# Side-chain substitutions in a minibinder against KtrA

The target is the N-terminal RCK domain of Ktr system potassium uptake protein A (KtrA) from Vibrio alginolyticus.

Target sequence: DKQFAVIGLGRFGLAVCKELQDSGSQVLAVDINEDRVKEAAGFVSQAIVANCTHEETVAELKLDDYDMVMIAIGADVNASILATLIAKEAGVKSVWVKANDRFQARVLQKIGADHII

Starting minibinder: SKIQAAIKAGSAKLENYKGDEVSDELVDAVADLFSEHAEAQGVSEKELKAIVRLWAKGIVLAKKNMAPGSKIDQAVLQYALNFFGETMENISN

Here is the predicted structure of the unmutated complex.
Amino acid sequence: DKQFAVIGLGRFGLAVCKELQDSGSQVLAVDINEDRVKEAAGFVSQAIVANCTHEETVAELKLDDYDMVMIAIGADVNASILATLIAKEAGVKSVWVKANDRFQARVLQKIGADHII
Amino acid sequence: SKIQAAIKAGSAKLENYKGDEVSDELVDAVADLFSEHAEAQGVSEKELKAIVRLWAKGIVLAKKNMAPGSKIDQAVLQYALNFFGETMENISN
Repeated sequence: DKQFAVIGLGRFGLAVCKELQDSGSQVLAVDINEDRVKEAAGFVSQAIVANCTHEETVAELKLDDYDMVMIAIGADVNASILATLIAKEAGVKSVWVKANDRFQARVLQKIGADHII
Repeated sequence: SKIQAAIKAGSAKLENYKGDEVSDELVDAVADLFSEHAEAQGVSEKELKAIVRLWAKGIVLAKKNMAPGSKIDQAVLQYALNFFGETMENISN
């Protein structure tokens, strides 16, 4: 079975969670907002409240065991950059990051994101 | 301001660093610039150095991935350094 993690549970992140879970994958959904996590918990394998811009928090999640980590943090560019840096440092092999524009996408690419959406 | 001077100095150290790998010396030198600010914000020395090391690794990687002479890649590097500054200024967050 494929194991996926989705960090950021806005409209895009929740849609990704649903698609991956409906396809039969194991999905970990992560957001700092409790209400968003509660919503995802209704249809993903596991949902937790965590701030993935903190290295210790990400270490506890063991994200390097996952086949892909999707970073879908909407408007917070700094958080997206930090989460990407932390995921790559943790050894995640496939980091996918949602970008809001071409300049942001290039930043994320240069700092190590494997795929930009 | 004192924090803006630290950000400028720290950004310059990261931008000018020539190594392929982040050294403890670089991390210590950059972190020292922010010691007073971090303490005032309730951030431990261990936490401060971890954040600095993370950013140093990101900036070094970004520099390795730059196309020589690219104005766009240079702008991207400056944009990343601006986020380093924002992170250090609001380090308790």

All structures and effects described here are computed predictions, and no binding has been measured.

## Round 1: F83L

Leucine replaces F83 in the binder's fourth helix. The starting design has no reliable placement on the target, so no partners can be assigned to the phenylalanine.

The variant fares just as poorly in the prediction and is not kept. Its placement is also uncertain, which leaves little to learn about this side chain.

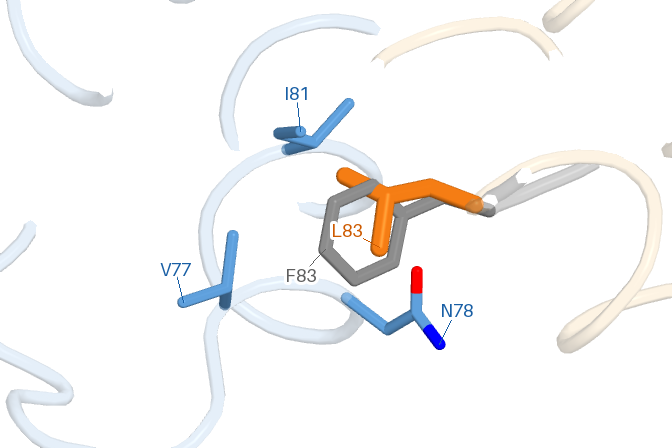
F83L near target V77, N78 and I81, with the old side chain in gray, the new one in orange and target residues in blue. Each close-up shows one of several predicted models, with close polar atoms joined by dashes; only those that persist from model to model count as bonds in the text.

## Round 2: D73Y

Binder D73, also in helix 4 and without assignable contacts, trades its negative charge for a tyrosine ring.

Predicted binding remains equally poor. The binder still finds no definite position, and the starting sequence stays in place.

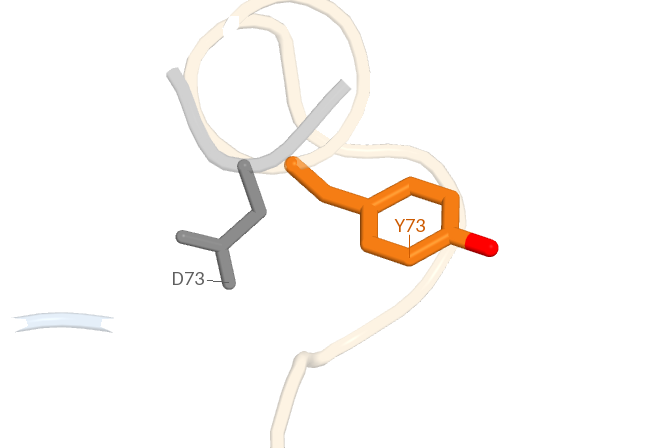
D73Y, with the old binder laid onto the new pose and no target residue close enough to draw.

## Round 3: A50R and A62V

Two alanines in binder helix 3, neither with defined partners, become arginine and valine.

The pair comes out far ahead in the prediction, and both substitutions are carried forward. The binder now has a defined position. Its R50 forms hydrogen bonds to target H54 and the backbone of T53, lies against H54 and E55, and makes a salt bridge with E55. Binder V62 rests against target K110. Arginine's reach and charge plausibly anchor one end of the helix while valine covers the lysine's hydrocarbon stem, but their contributions cannot be separated.

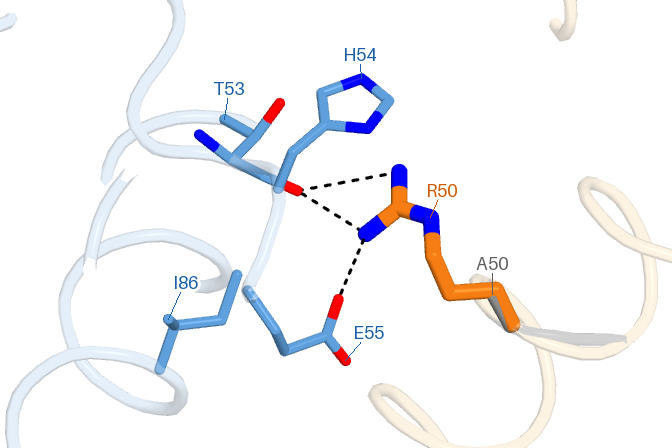
A50R beside target T53, H54, E55 and I86, with the old binder laid onto the new pose.

## Round 4: G58V

In the middle of binder helix 3, G58 only grazes target L85 and I111. Valine takes its place.

This variant is predicted to bind more tightly and becomes the best design so far. V58 nestles against target I81 and L85, and binder L54 and K57 also reach L85, although some packing is lost elsewhere. Valine probably fills a hydrophobic space that glycine leaves empty.

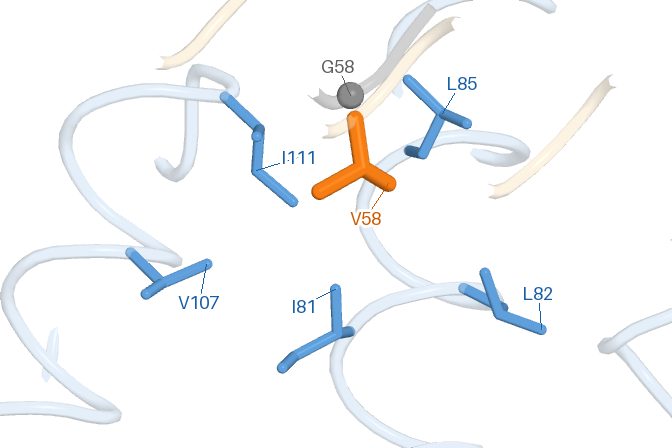
G58V among target I81, L82, L85, V107 and I111.

## Round 5: N65W

Tryptophan replaces N65 at the end of binder helix 3. The asparagine lies against target K110, with hydrogen bonds involving each residue's backbone.

The result is a poorer predicted binder, so N65 stays. W65 retains the packing and the bond from its own backbone, but loses the bond to the backbone of K110. A small amide seems better shaped for that interaction than an indole.

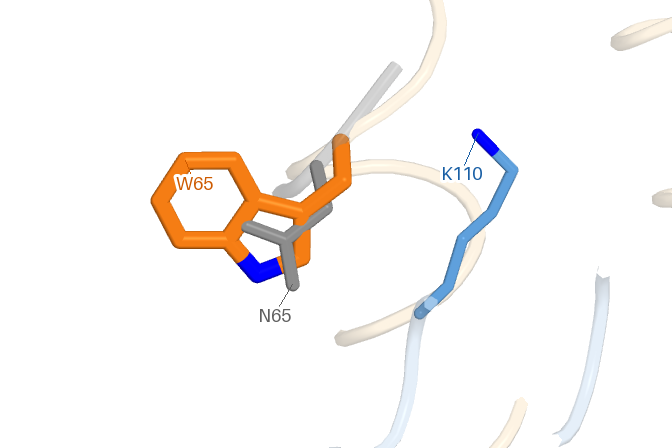
N65W next to target K110.

## Round 6: V58A

Binder V58, in contact with target I81 and L85, is trimmed to alanine.

The variant is probably a poorer predicted binder, and valine is retained. A58 merely brushes target I81, L85 and I111. Its resemblance to the earlier glycine suggests that a methyl group is too small for this space.

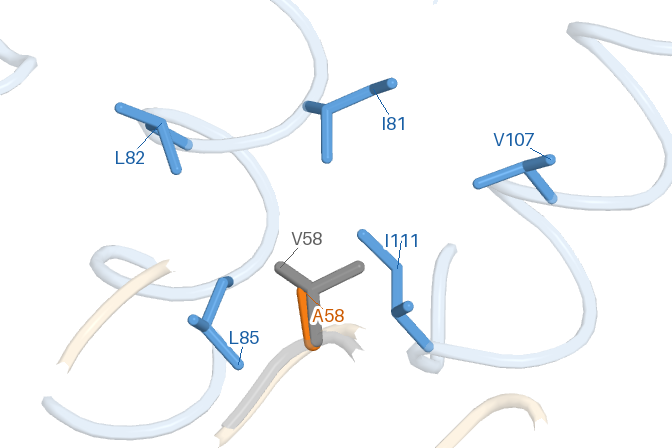
V58A among target I81, L82, L85, V107 and I111.

## Round 7: L61D

L61, in binder helix 3, leans on target I111. It is changed to aspartate.

The design probably falls behind in the prediction and is set aside. D61 still touches I111, so any penalty may come from stripping water from a carboxylate beside a nonpolar side chain.

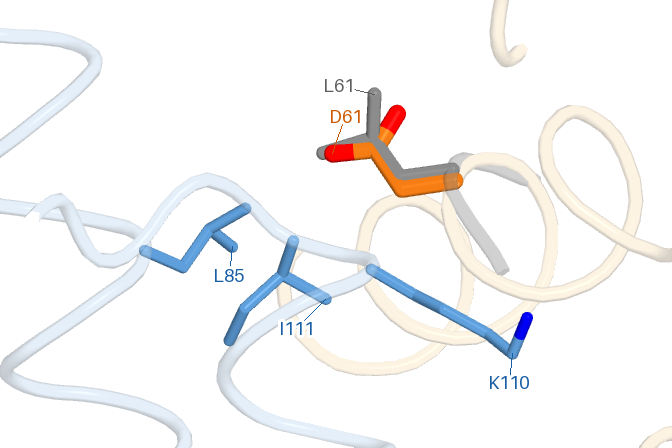
L61D with target L85, K110 and I111.

## Round 8: I72Y

Tyrosine is substituted for I72, which sits in binder helix 4 against target R106.

The variant is expected to be a stronger binder and is now the best design so far. Y72 meets target F103 as well as R106, and neighboring binder D73 gains a salt bridge with R106. The broad ring likely spans the aromatic and arginine side chains in a way that isoleucine cannot.

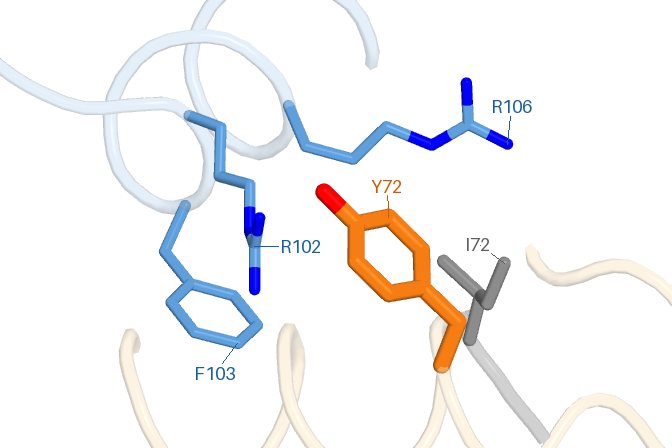
I72Y beside target R102, F103 and R106.

## Round 9: E47Y

Binder E47, in helix 3, has only glancing contact with target H54. It becomes tyrosine.

Weaker binding is predicted, and E47 is kept. Y47 engages H54 no more closely, while binder R50 loses its hold on H54 and the T53 backbone and gains a salt bridge with target E56. The cost appears indirect, with the substitution diverting the nearby arginine from the target loop.

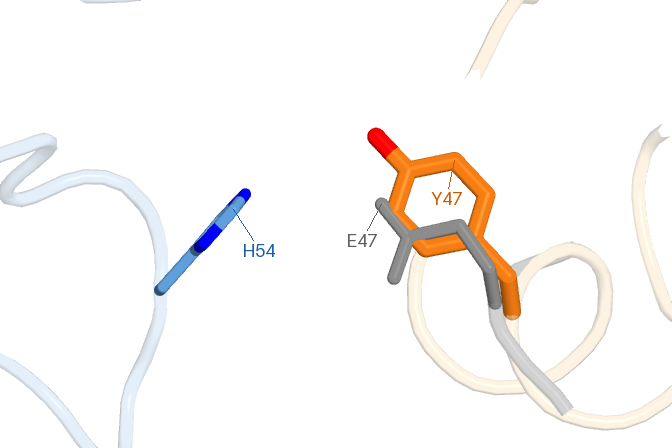
E47Y near target H54.

## Round 10: L61V

Binder L61, the partner of target I111, is shortened to valine.

This design comes out far behind in the prediction and is dropped. V61 still reaches I111, but among other shifts, binder R50 loses its salt bridge with target E55 and binder L54 parts from target L85. Valine's shorter, beta-branched shape may alter how the helix sits, although the local contact does not explain so large an effect.

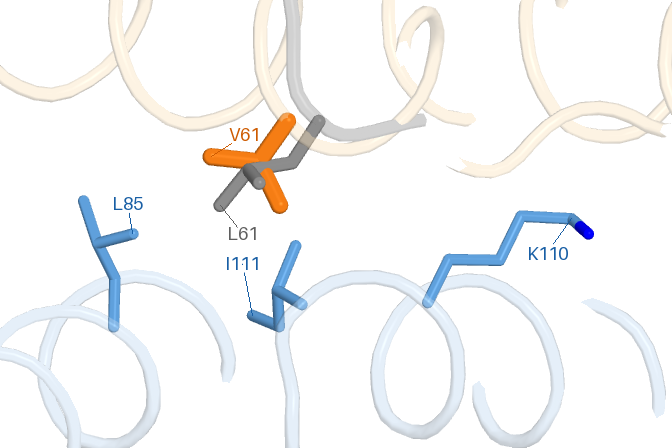
L61V with target L85, K110 and I111.

## Round 11: V62W and M66Y

Binder V62, which rests on target K110, becomes tryptophan. M66, in the following loop and only skimming K110, becomes tyrosine.

The variant is expected to be a much weaker binder, and neither substitution is kept. W62 spreads across target R106, V107 and K110, while Y66 has no lasting partner. Binder L54 loses target E55 and L85, and binder N65 loses its bond to the K110 backbone. Added bulk may pry helix 3 out of position, but neither change is tested alone.

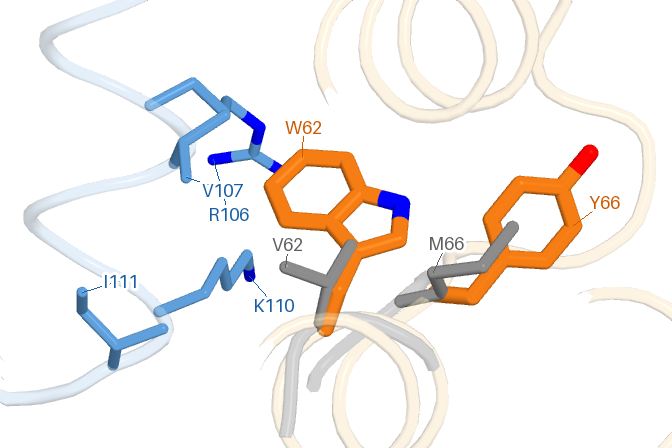
V62W and M66Y with target R106, V107, K110 and I111.

## Round 12: K57N and V62D

Asparagine replaces binder K57, which lies along target L85 and E89 and forms a salt bridge with E89. Aspartate replaces binder V62, beside target K110.

Together they make a poorer predicted binder and are discarded. D62 gains a salt bridge with K110, but N57 keeps only the L85 contact, and the backbone of binder N65 loses its bond to K110. The new charge pair apparently does not offset the losses, though either substitution could be responsible.

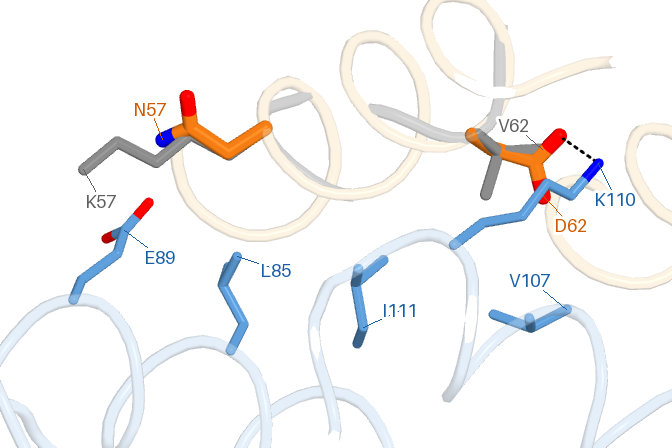
K57N and V62D with target L85, E89, V107, K110 and I111.

## Round 13: K13L

K13, in binder helix 1, has no persistent contact with the target. It is changed to leucine.

The prediction is essentially level, and the best design so far stands. L13 has no target partner either, which probably explains the indifference, although some polar contacts lapse elsewhere.

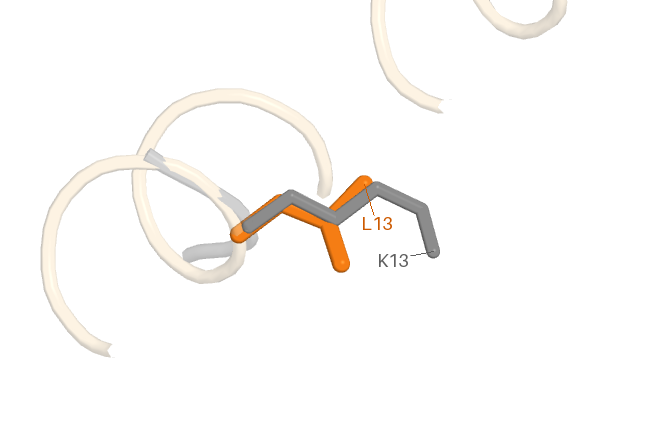
K13L, with no target residue near enough to draw.

## Round 14: W55Y

W55, in binder helix 3, covers target N78, I81 and L82. Tyrosine puts a smaller aromatic ring in its place.

The variant is predicted to bind far more weakly, so tryptophan stays. Y55 keeps L82 and forms a hydrogen bond to N78, but loses I81, and binder E86 loses its own bond to N78. The full breadth of the indole seems to matter more than a new polar contact.

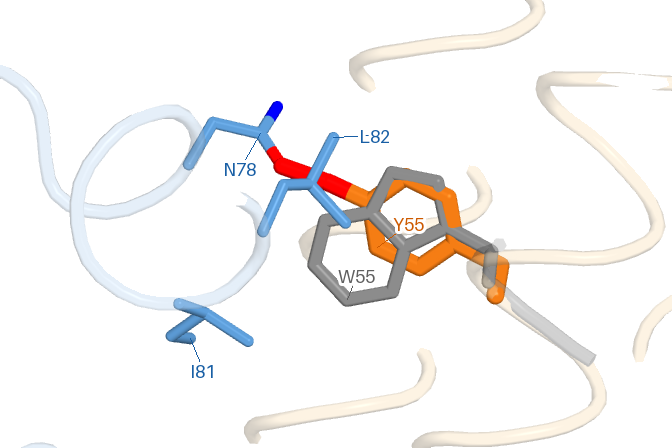
W55Y against target N78, I81 and L82.

## Round 15: W55D

The same binder tryptophan, spanning target N78, I81 and L82, now becomes aspartate.

A far poorer predicted binder results, and it is not kept. D55 scarcely reaches L82, and binder L54 loses target L85. As with tyrosine, reduced nonpolar coverage is the likely cause, here with a charge added beside a hydrophobic patch.

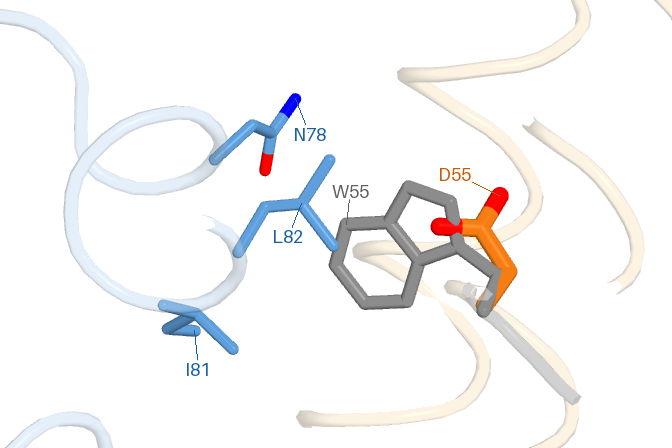
W55D against target N78, I81 and L82.

## Round 16: V58L and N90Q

Binder V58, seated on target I81 and L85, grows to leucine. N90, in helix 4 and lacking a regular target partner, becomes glutamine.

The prediction puts the pair far behind, and both are set aside. L58 touches target I81 and I111 but not L85, while Q90 just brushes target N78. Binder L54 loses target L82 and L85, and binder W55 loses I81. Leucine may overfill the space and displace its neighbors, though an effect of N90Q cannot be excluded.

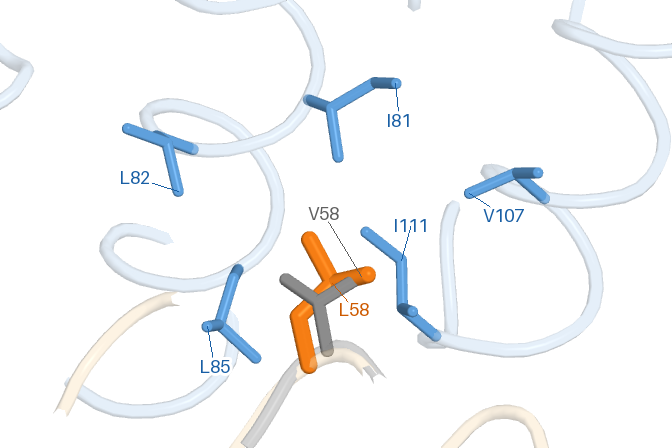
V58L among target I81, L82, L85, V107 and I111.

## Round 17: M66W and Y72I

Binder M66, at the fringe of target K110, becomes tryptophan. Binder Y72, lying against target F103 and R106, returns to isoleucine.

This variant comes out slightly behind in the prediction and is not adopted. Neither new side chain holds a target contact, and binder N65 loses its hydrogen bonds with K110. Removal of the tyrosine ring is a plausible cause, in keeping with round 8, but M66W may also affect the result.

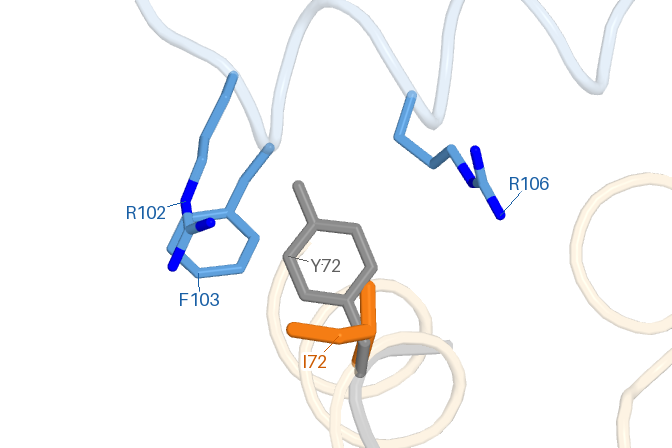
Y72I beside target R102, F103 and R106.

## Round 18: K57W

Tryptophan replaces binder K57, which contacts target L85 and pairs its charge with target E89.

Much weaker binding is predicted, and lysine is retained. W57 touches L85 but loses E89, as asparagine does in round 12. Lysine probably suits this site because it offers both a nonpolar stem for the leucine and a positive tip for the glutamate.

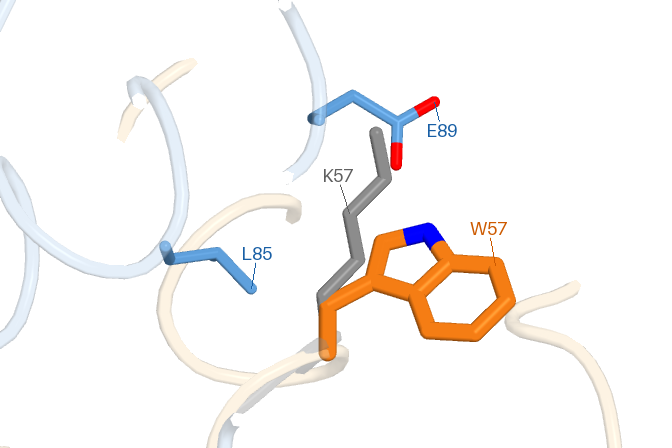
K57W with target L85 and E89.

## Round 19: I7A and S92L

I7 in binder helix 1 becomes alanine, and S92 in the C-terminal loop becomes leucine. Neither original residue consistently meets the target.

Predicted binding is about the same, and the substitutions are not carried forward. The new side chains also stay clear of the target, and the contacts gained and lost elsewhere appear to balance.

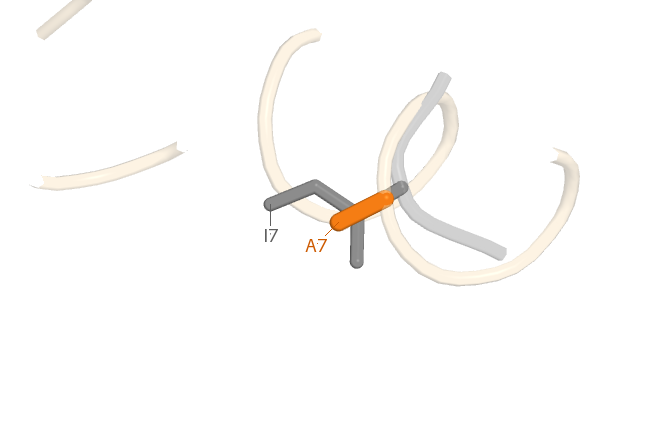
I7A, with no target residue within drawing range.

## What the target asks of a binder

The best design overall is that of round 8. It carries A50R, G58V, A62V and I72Y, is a far better predicted binder than the start, and has a confidently modelled interface.

Final sequence: SKIQAAIKAGSAKLENYKGDEVSDELVDAVADLFSEHAEAQGVSEKELKRIVRLWAKVIVLVKKNMAPGSKYDQAVLQYALNFFGETMENISN

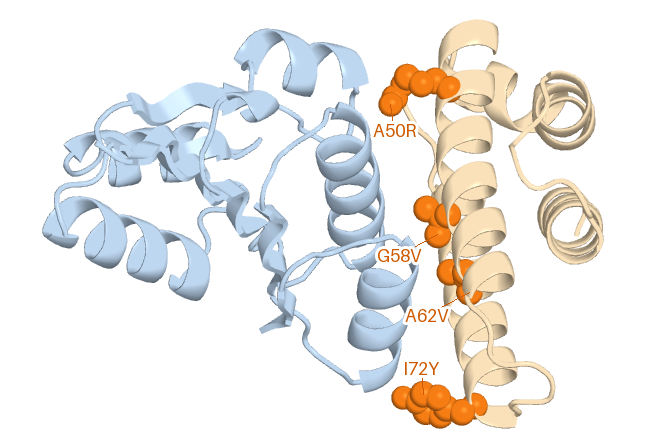
The final complex, with the target in pale blue, the binder in pale orange and side chains that differ from the start as orange spheres.

The predictions favor a closely fitted nonpolar center on binder helix 3, where L54, W55, V58 and L61 cover target I81, L82, L85 and I111. Among the residues tried, position 55 does best with a broad indole, 58 with the intermediate size of valine, and 61 with leucine.

Around this center they favor long, positively charged side chains facing the target's glutamates, with binder R50 at target E55 and the adjoining loop, and binder K57 at target E89. Beside target K110, the preferred design has a compact V62 and a hydrogen-bonding N65.

On helix 4, an aromatic ring at 72 is favored against target F103 and R106. Binder D73 pairs with target R106 and K110, binder V76 and Y79 cover target F103 and V107, and binder F83, E86 and T87 meet target N78, although these residues are not varied in a well-placed complex.

The predictions argue against shrinking W55, putting carboxylates in the nonpolar center, giving up the charge at 57, or adding bulky rings at 47 and 65. Extra bulk at 58 and 62 is also suspect, though seen only in paired substitutions, while the changes tried away from the interface make little difference.